Biochemist: The target is ribosomal silencing factor RsfS from Chloroflexota: MLEHINNTTNNSASDAARLTLDVASEKNATDIILMDMRSVCSFTDYFVVATAESRRQMQALVDDIDDTLRKLGTKPNHIEGTTEGGWILLDYVDFIVHVFSPEERDNYQIERYWRNAPVIFKIQ

The starting design is a 64-residue minibinder: EEEEEEKEIAHEVMQLFDELQENPDPDDPKSRELIKKIEEKLPQMEYAYFKKKVFEEALKQLQQ

Modelled complex:
Amino acid sequence: MLEHINNTTNNSASDAARLTLDVASEKNATDIILMDMRSVCSFTDYFVVATAESRRQMQALVDDIDDTLRKLGTKPNHIEGTTEGGWILLDYVDFIVHVFSPEERDNYQIERYWRNAPVIFKIQ
Amino acid sequence: EEEEEEKEIAHEVMQLFDELQENPDPDDPKSRELIKKIEEKLPQMEYAYFKKKVFEEALKQLQQ
Repeated sequence: MLEHINNTTNNSASDAARLTLDVASEKNATDIILMDMRSVCSFTDYFVVATAESRRQMQALVDDIDDTLRKLGTKPNHIEGTTEGGWILLDYVDFIVHVFSPEERDNYQIERYWRNAPVIFKIQ
Repeated sequence: EEEEEEKEIAHEVMQLFDELQENPDPDDPKSRELIKKIEEKLPQMEYAYFKKKVFEEALKQLQQ
């Protein structure tokens, strides 16, 4: 059984964010984290952050996330950035997906600016 | 495209965040100067709007 009982995972945003981690893992992204932003951010509930090792892998991951979530009825409000830029942001409103190249992941280390945001899941 | 041209601005903002994070106390004159520089640069990110929002929220968190 793939179900589990958890108060933090019973809403559609949490479920979609969790699915996004699974897609990223299946596409061999690294340093994948899910952060609970609800207490520290005014515009979203969750961050998903992942590193894609090449521009081709980055584009494939973004496409797979978009395709998978659309098939389940979840569309992005906006997608910002390019593989050449090394940081693609997918805005789903209630959660934000950040896909980084390794260089830009190291440059920004975006998770450190929210010290009080719990990391719900982490996949190396 | 125009949002990728703002990558240099984003890198400059990130470097200012790195310095600010070492001592984010707004009563410290150096920290206050760093905050002002970030606040002056962020409006220049017109096309990378959501990345700008991420940085704006991060700045609020560092000052708390």

How does it sit?

Structural biologist: Its first helix runs past the target's Glu104, Tyr108 and Arg112. Its third lies across target strand residues Glu80, Trp87 and Leu89, reaching Phe43, Tyr113 and Trp114. All structures and outcomes here are computed, and none is confirmed by experiment.

Biochemist: The first variant combines E4H, A10F and V54W. What do the original residues touch?

Structural biologist: Glu4 hydrogen-bonds to target Thr82, Ala10 meets target Tyr108, and Val54 rests on the target's Phe47, Ile110 and Trp114. Predicted affinity falls sharply, and no reliable pose emerges. Two large rings replacing small side chains may crowd the interface.

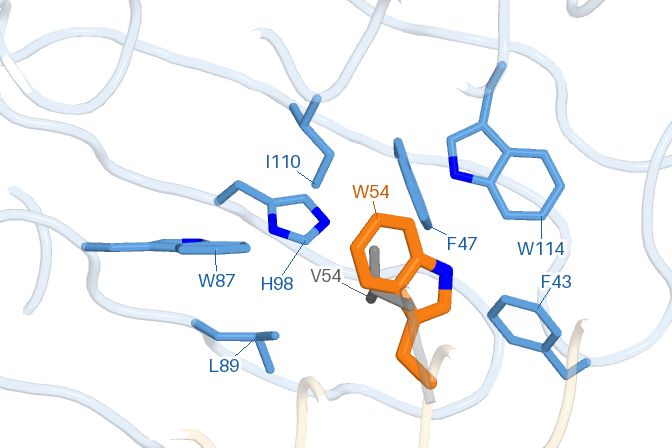
V54W near target Phe47, Ile110 and Trp114, with the old side chain gray, the new one orange and target residues blue. Only one of the repeated predictions is pictured each time, with dashes for its possible hydrogen bonds; a bond that most other predictions lack is treated as absent in the text.

Biochemist: What about K53R?

Structural biologist: Lys53 leans on target Phe43. Predicted affinity is essentially unchanged, so the starting design remains the running best. Arginine makes the same contact, plausibly because it is also long and positive.

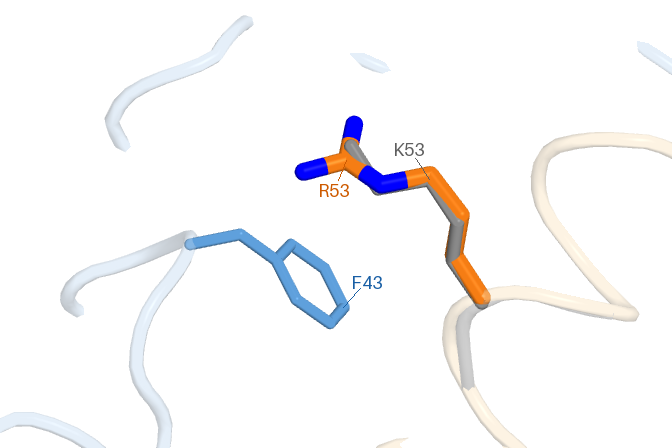
K53R beside target Phe43.

Biochemist: And Y47D, V54I and K60E together?

Structural biologist: Tyr47 and Lys60 only graze target Glu80 and Ser42, respectively, while Val54 occupies its hydrophobic patch. Predicted affinity decreases. Neither new acid holds a contact, and Ile54 meets target Phe43 and Trp114 but misses Phe47 and Ile110. Binder Tyr49 also loses its backbone bond to target Glu80, suggesting a disturbed fit.

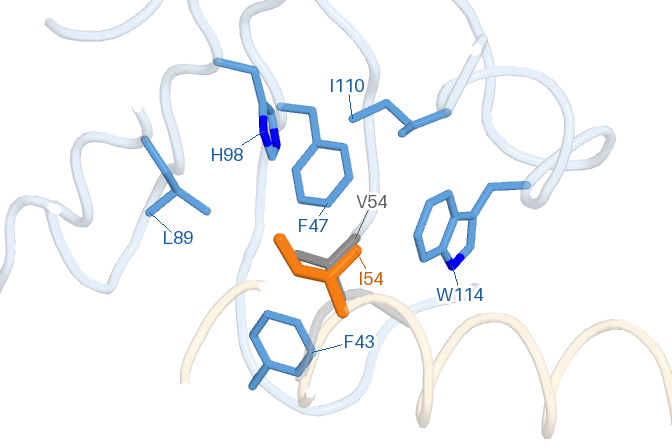
V54I among target Phe43, Phe47, Ile110 and Trp114.

Biochemist: What does K51T do?

Structural biologist: Lys51 lies against the target's Glu80, Trp87 and Leu89, bonding to Glu80 through its own backbone and also to Trp87's backbone. The predicted loss is large, with no trustworthy pose. Short, branched threonine probably cannot reproduce lysine's reach.

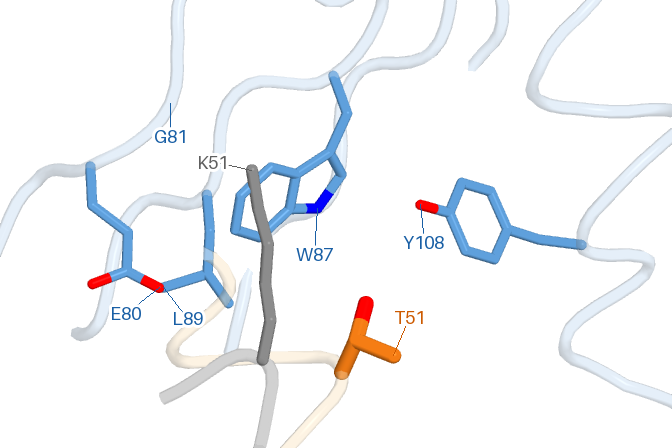
K51T near target Glu80, Trp87 and Leu89.

Biochemist: How about D18E, Q21F and A58E?

Structural biologist: Asp18 forms a salt bridge with target Arg112, Gln21 rests against that arginine, and Ala58 touches target Tyr113 and Trp114. The combination is expected to reduce affinity greatly. The binder adopts another pose, with Glu18 on target Trp87, Phe21 among target aromatics and Glu58 lacking a steady partner. A charge may be unwelcome at Ala58's aromatic site.

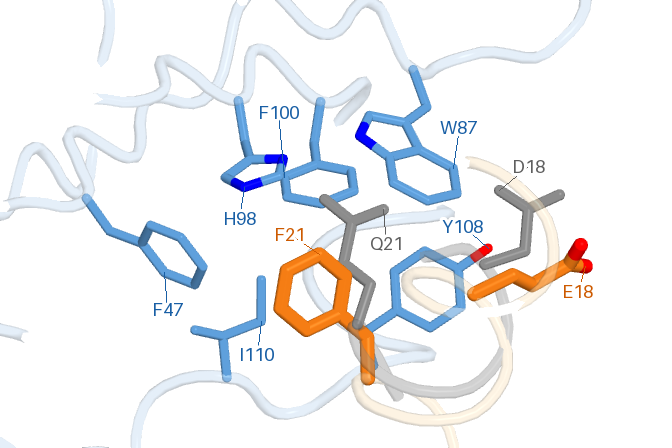
Q21F and D18E near target Phe47, Trp87 and Tyr108, with the old binder laid onto the new pose.

Biochemist: Next come E3L, F50N and K51Y.

Structural biologist: Glu3 bonds to target Gly81's backbone, close to the like-charged Glu80. Phe50 covers the target's His78, Glu80, Leu89 and Asp91, and neighboring Lys51 reaches target Trp87. Predicted affinity drops steeply, and the pose is uncertain. Losing both phenylalanine's hydrophobic cover and the lysine could explain it.

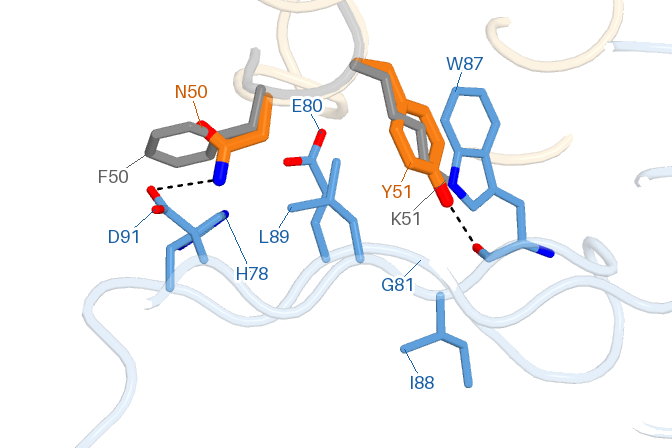
F50N and K51Y near target Glu80, Trp87 and Leu89.

Biochemist: What happens with Y47F, Y49M and E57D?

Structural biologist: Tyr47 brushes target Glu80, and Tyr49's backbone bonds to it. Glu57 contacts the target's Cys41, Ser42 and Phe43, hydrogen-bonding to the serine. The predicted effect is about neutral, and the running best stays. Methionine keeps the backbone bond, while Asp57 bonds to target Ser42 and Trp114, so the main interactions seem preserved.

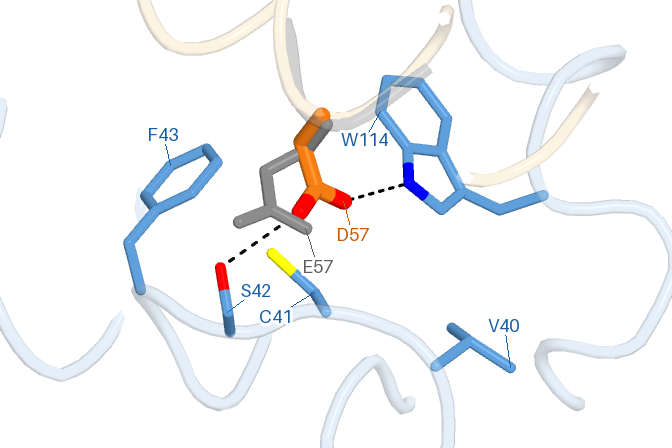
E57D beside target Ser42, Phe43 and Trp114.

Biochemist: And M14Y, A48R and Y49S?

Structural biologist: Met14 sits on target Tyr108, Ala48 skims target Glu80, and Tyr49 supplies its backbone bond. There is a large predicted loss. Tyr14 adds target Asn107 and Tyr113, Ser49 bonds to Glu80, and Arg48 finds no lasting partner. Binder Phe50 loses its packing against target His78 and Glu80, perhaps outweighing the additions.

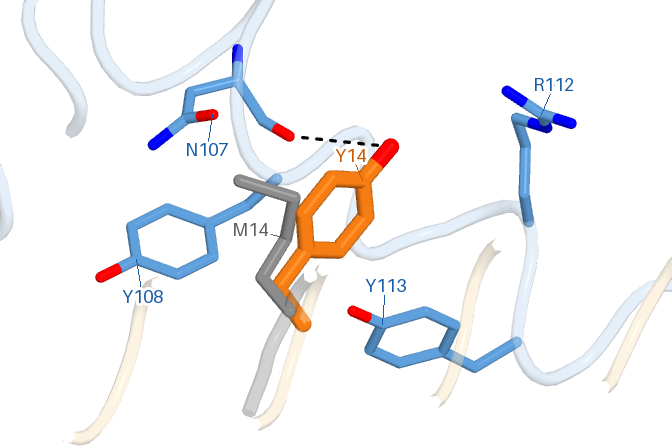
M14Y among target Asn107, Tyr108 and Tyr113.

Biochemist: What about F50L alone?

Structural biologist: Phe50 spans the target's His78, Glu80, Leu89 and Asp91, with a backbone bond to Glu80. Predicted affinity rises, making this the running best. Leucine keeps the same partners, so the contacts don't explain the gain. A smaller hydrophobic group may simply fit more easily.

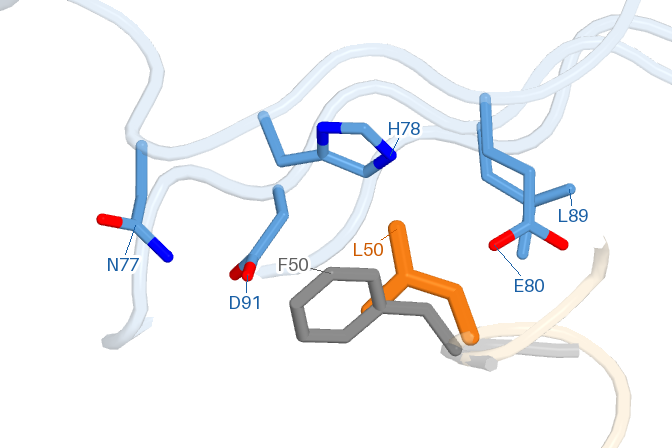
F50L against target His78, Glu80, Leu89 and Asp91.

Biochemist: On that design, what do E3Y, K7R and L50V do?

Structural biologist: Glu3 now hardly reaches target Gly81 and Thr82, Lys7 pairs with target Glu104, and Leu50 covers the strand site. Predicted affinity increases, and all three carry forward. Tyr3 lies on target Glu80 and Gly81, Arg7 keeps the salt bridge and touches target Gly85, and Val50 gives up only target His78. Removing an acid near Glu80 may help, but no mutation is isolated.

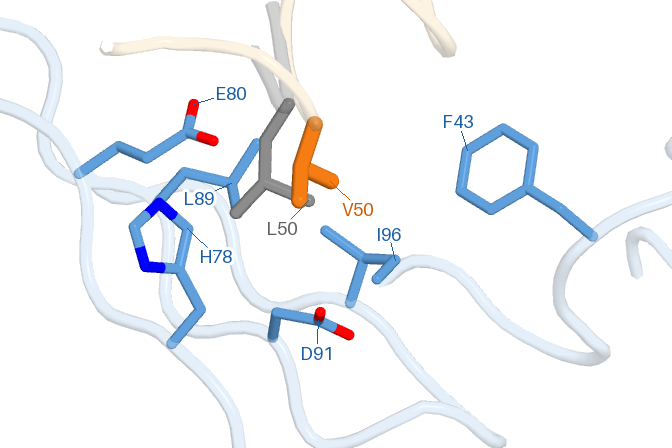
L50V near target Glu80, Leu89 and Asp91.

Biochemist: Then Y3W, Q21E and A58I?

Structural biologist: Tyr3 rests on target Glu80 and Gly81, Gln21 only skirts target Arg112 and nearby residues, and Ala58 meets target Tyr113 and Trp114. The set is expected to enhance affinity and becomes the running best. Trp3 extends to target Thr82, Glu21 forms a salt bridge with Arg112, and Ile58 keeps both aromatic partners. Added nonpolar surface and charge pairing could each contribute.

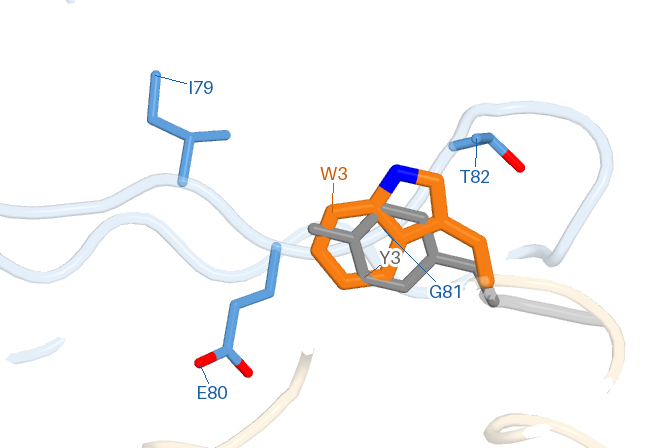
Y3W over target Glu80, Gly81 and Thr82.

Biochemist: How do E21Y, K51F and V54L fare?

Structural biologist: Glu21 holds that salt bridge, Lys51 bonds to target Glu80 and Trp87, and Val54 now sits on target Phe43 and Phe47. The predicted effect is strongly negative. Tyr21 moves to target Tyr113, Phe51 to target Trp87 and Tyr108, and Leu54 to target Tyr113 and Trp114. The new packing apparently cannot replace the lost polar bonds.

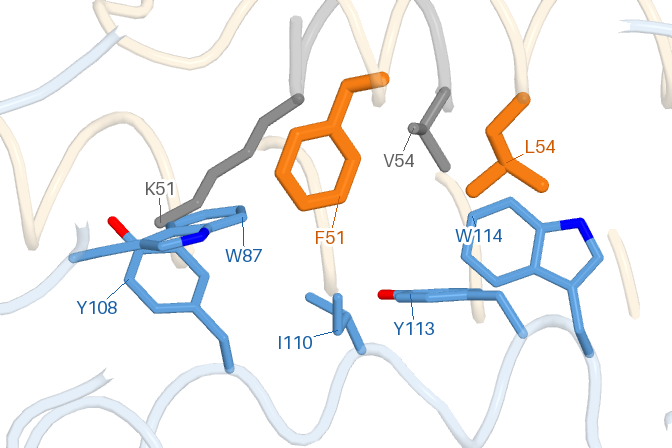
K51F and V54L near target Trp87, Tyr108 and Trp114, with the old binder laid onto the new pose.

Biochemist: And E57T by itself?

Structural biologist: Glu57 touches the target's Cys41, Phe43 and Trp114, and bonds to both the side chain and backbone of Ser42. Predicted affinity falls a long way, leaving no dependable pose. Since aspartate was tolerated in an earlier combination, the carboxylate probably matters more than its exact reach.

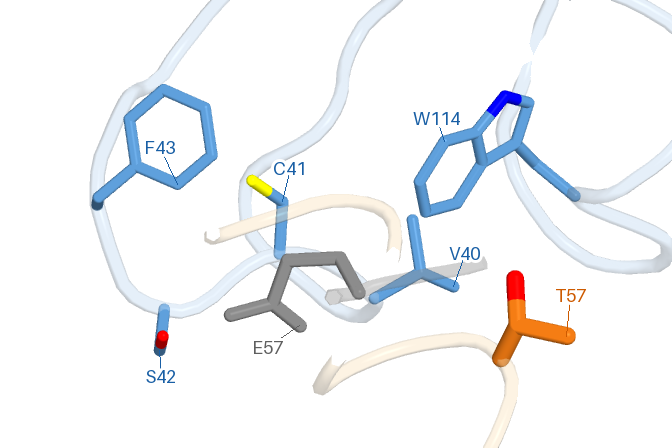
E57T near target Ser42, Phe43 and Trp114, with the variant laid onto the earlier design's pose.

Biochemist: What of V50A, K51L and I58L?

Structural biologist: Val50 and Lys51 both contact target Glu80 and Leu89, while Ile58 lies against target Tyr113 and Trp114. Predicted affinity decreases greatly. Leu58 keeps its partners, but Ala50 stops packing against Glu80, and Leu51 loses Leu89 and the bond to target Trp87. Binder Ala10 and Phe55 also leave target Tyr108, suggesting wider loosening.

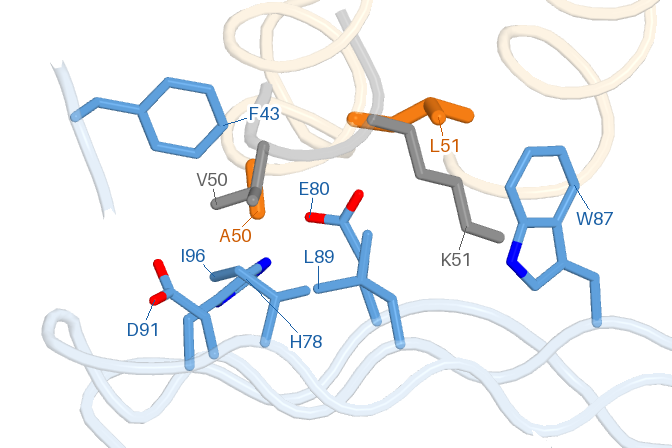
V50A and K51L near target Glu80, Trp87 and Leu89.

Biochemist: How about W3F, A48L and K53R?

Structural biologist: Trp3 covers the target's Glu80, Gly81 and Thr82, Ala48 grazes Glu80, and Lys53 meets target Phe43. The result is a predicted loss. Leu48 gains Glu80 and Arg53 keeps Phe43, but Phe3 scarcely reaches Thr82, and binder Arg7 loses its salt bridge. The smaller ring may anchor the first helix less well.

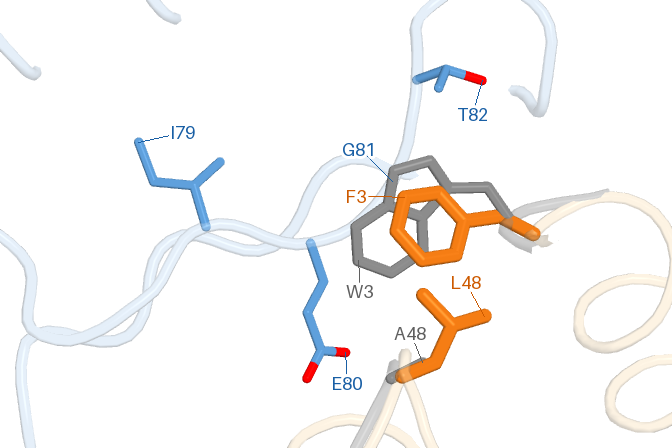
W3F and A48L near target Glu80, Gly81 and Thr82.

Biochemist: What does K51A do?

Structural biologist: Lys51 stretches across the target's Glu80, Trp87 and Leu89. Predicted affinity falls. Alanine keeps the backbone bond to Glu80 and touches Trp87, but loses the other packing and the bond to Trp87's backbone. That suggests the lysine side chain itself contributes.

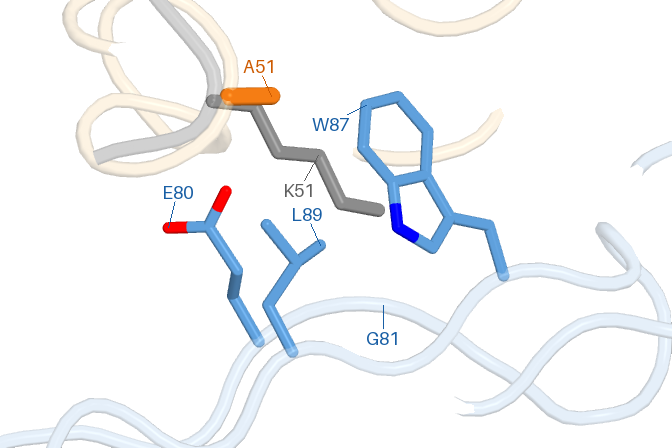
K51A near target Glu80, Trp87 and Leu89.

Biochemist: And A10S, K51P and E57D?

Structural biologist: Ala10 touches target Tyr108, Lys51 bonds to target Glu80 and Trp87, and Glu57 to target Ser42. These are expected to reduce affinity substantially. Ser10 keeps its contact, but Pro51 retains only packing on Trp87, and Asp57 only on target Phe43. Proline lacks a backbone NH, which likely explains the lost Glu80 bond.

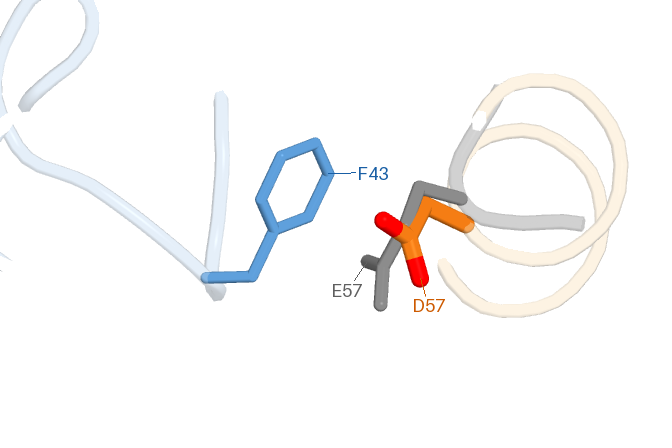
E57D beside target Phe43, with the old binder laid onto the new pose.

Biochemist: Which design is best overall?

Structural biologist: The one that accumulates E3W, K7R, Q21E, F50V and A58I: EEWEEEREIAHEVMQLFDELEENPDPDDPKSRELIKKIEEKLPQMEYAYVKKKVFEEILKQLQQ

Its predicted affinity is far above the starting design's, and its modelled interface is confident.

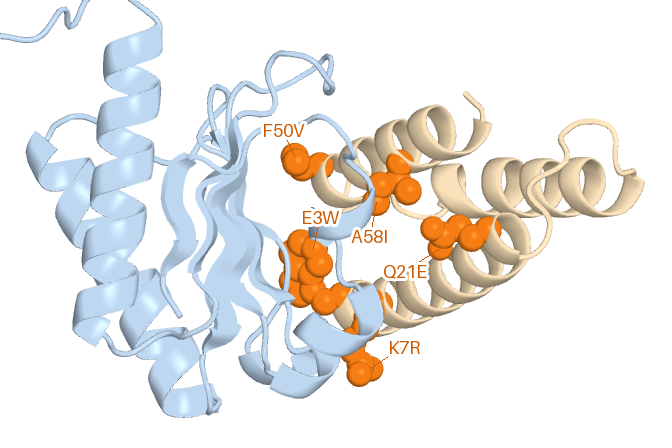
The whole final complex, with the target pale blue, the binder pale orange and side chains that differ from the start as orange spheres.

Biochemist: So what does this target want from a binder?

Structural biologist: The predictions favor backbone bonds from binder positions 49 to 51 to target Glu80, with a modest hydrophobic side chain at 50 and lysine at 51. They also favor valine at 54 against target Phe43 and Phe47, and an acid at 57 bonding to target Ser42.

Other preferences rest on combined mutations: tryptophan at 3, a positive residue at 7 for target Glu104, acids at 18 and 21 for target Arg112, and isoleucine at 58 against target Tyr113 and Trp114. Binder Ala10, His11, Met14 and Phe55 surround target Tyr108 in the best model.

Avoid replacing Lys51 or putting threonine at 57. More tentatively, the predictions argue against extra bulk at 10 or 54, asparagine or alanine at 50, and an acid at 58.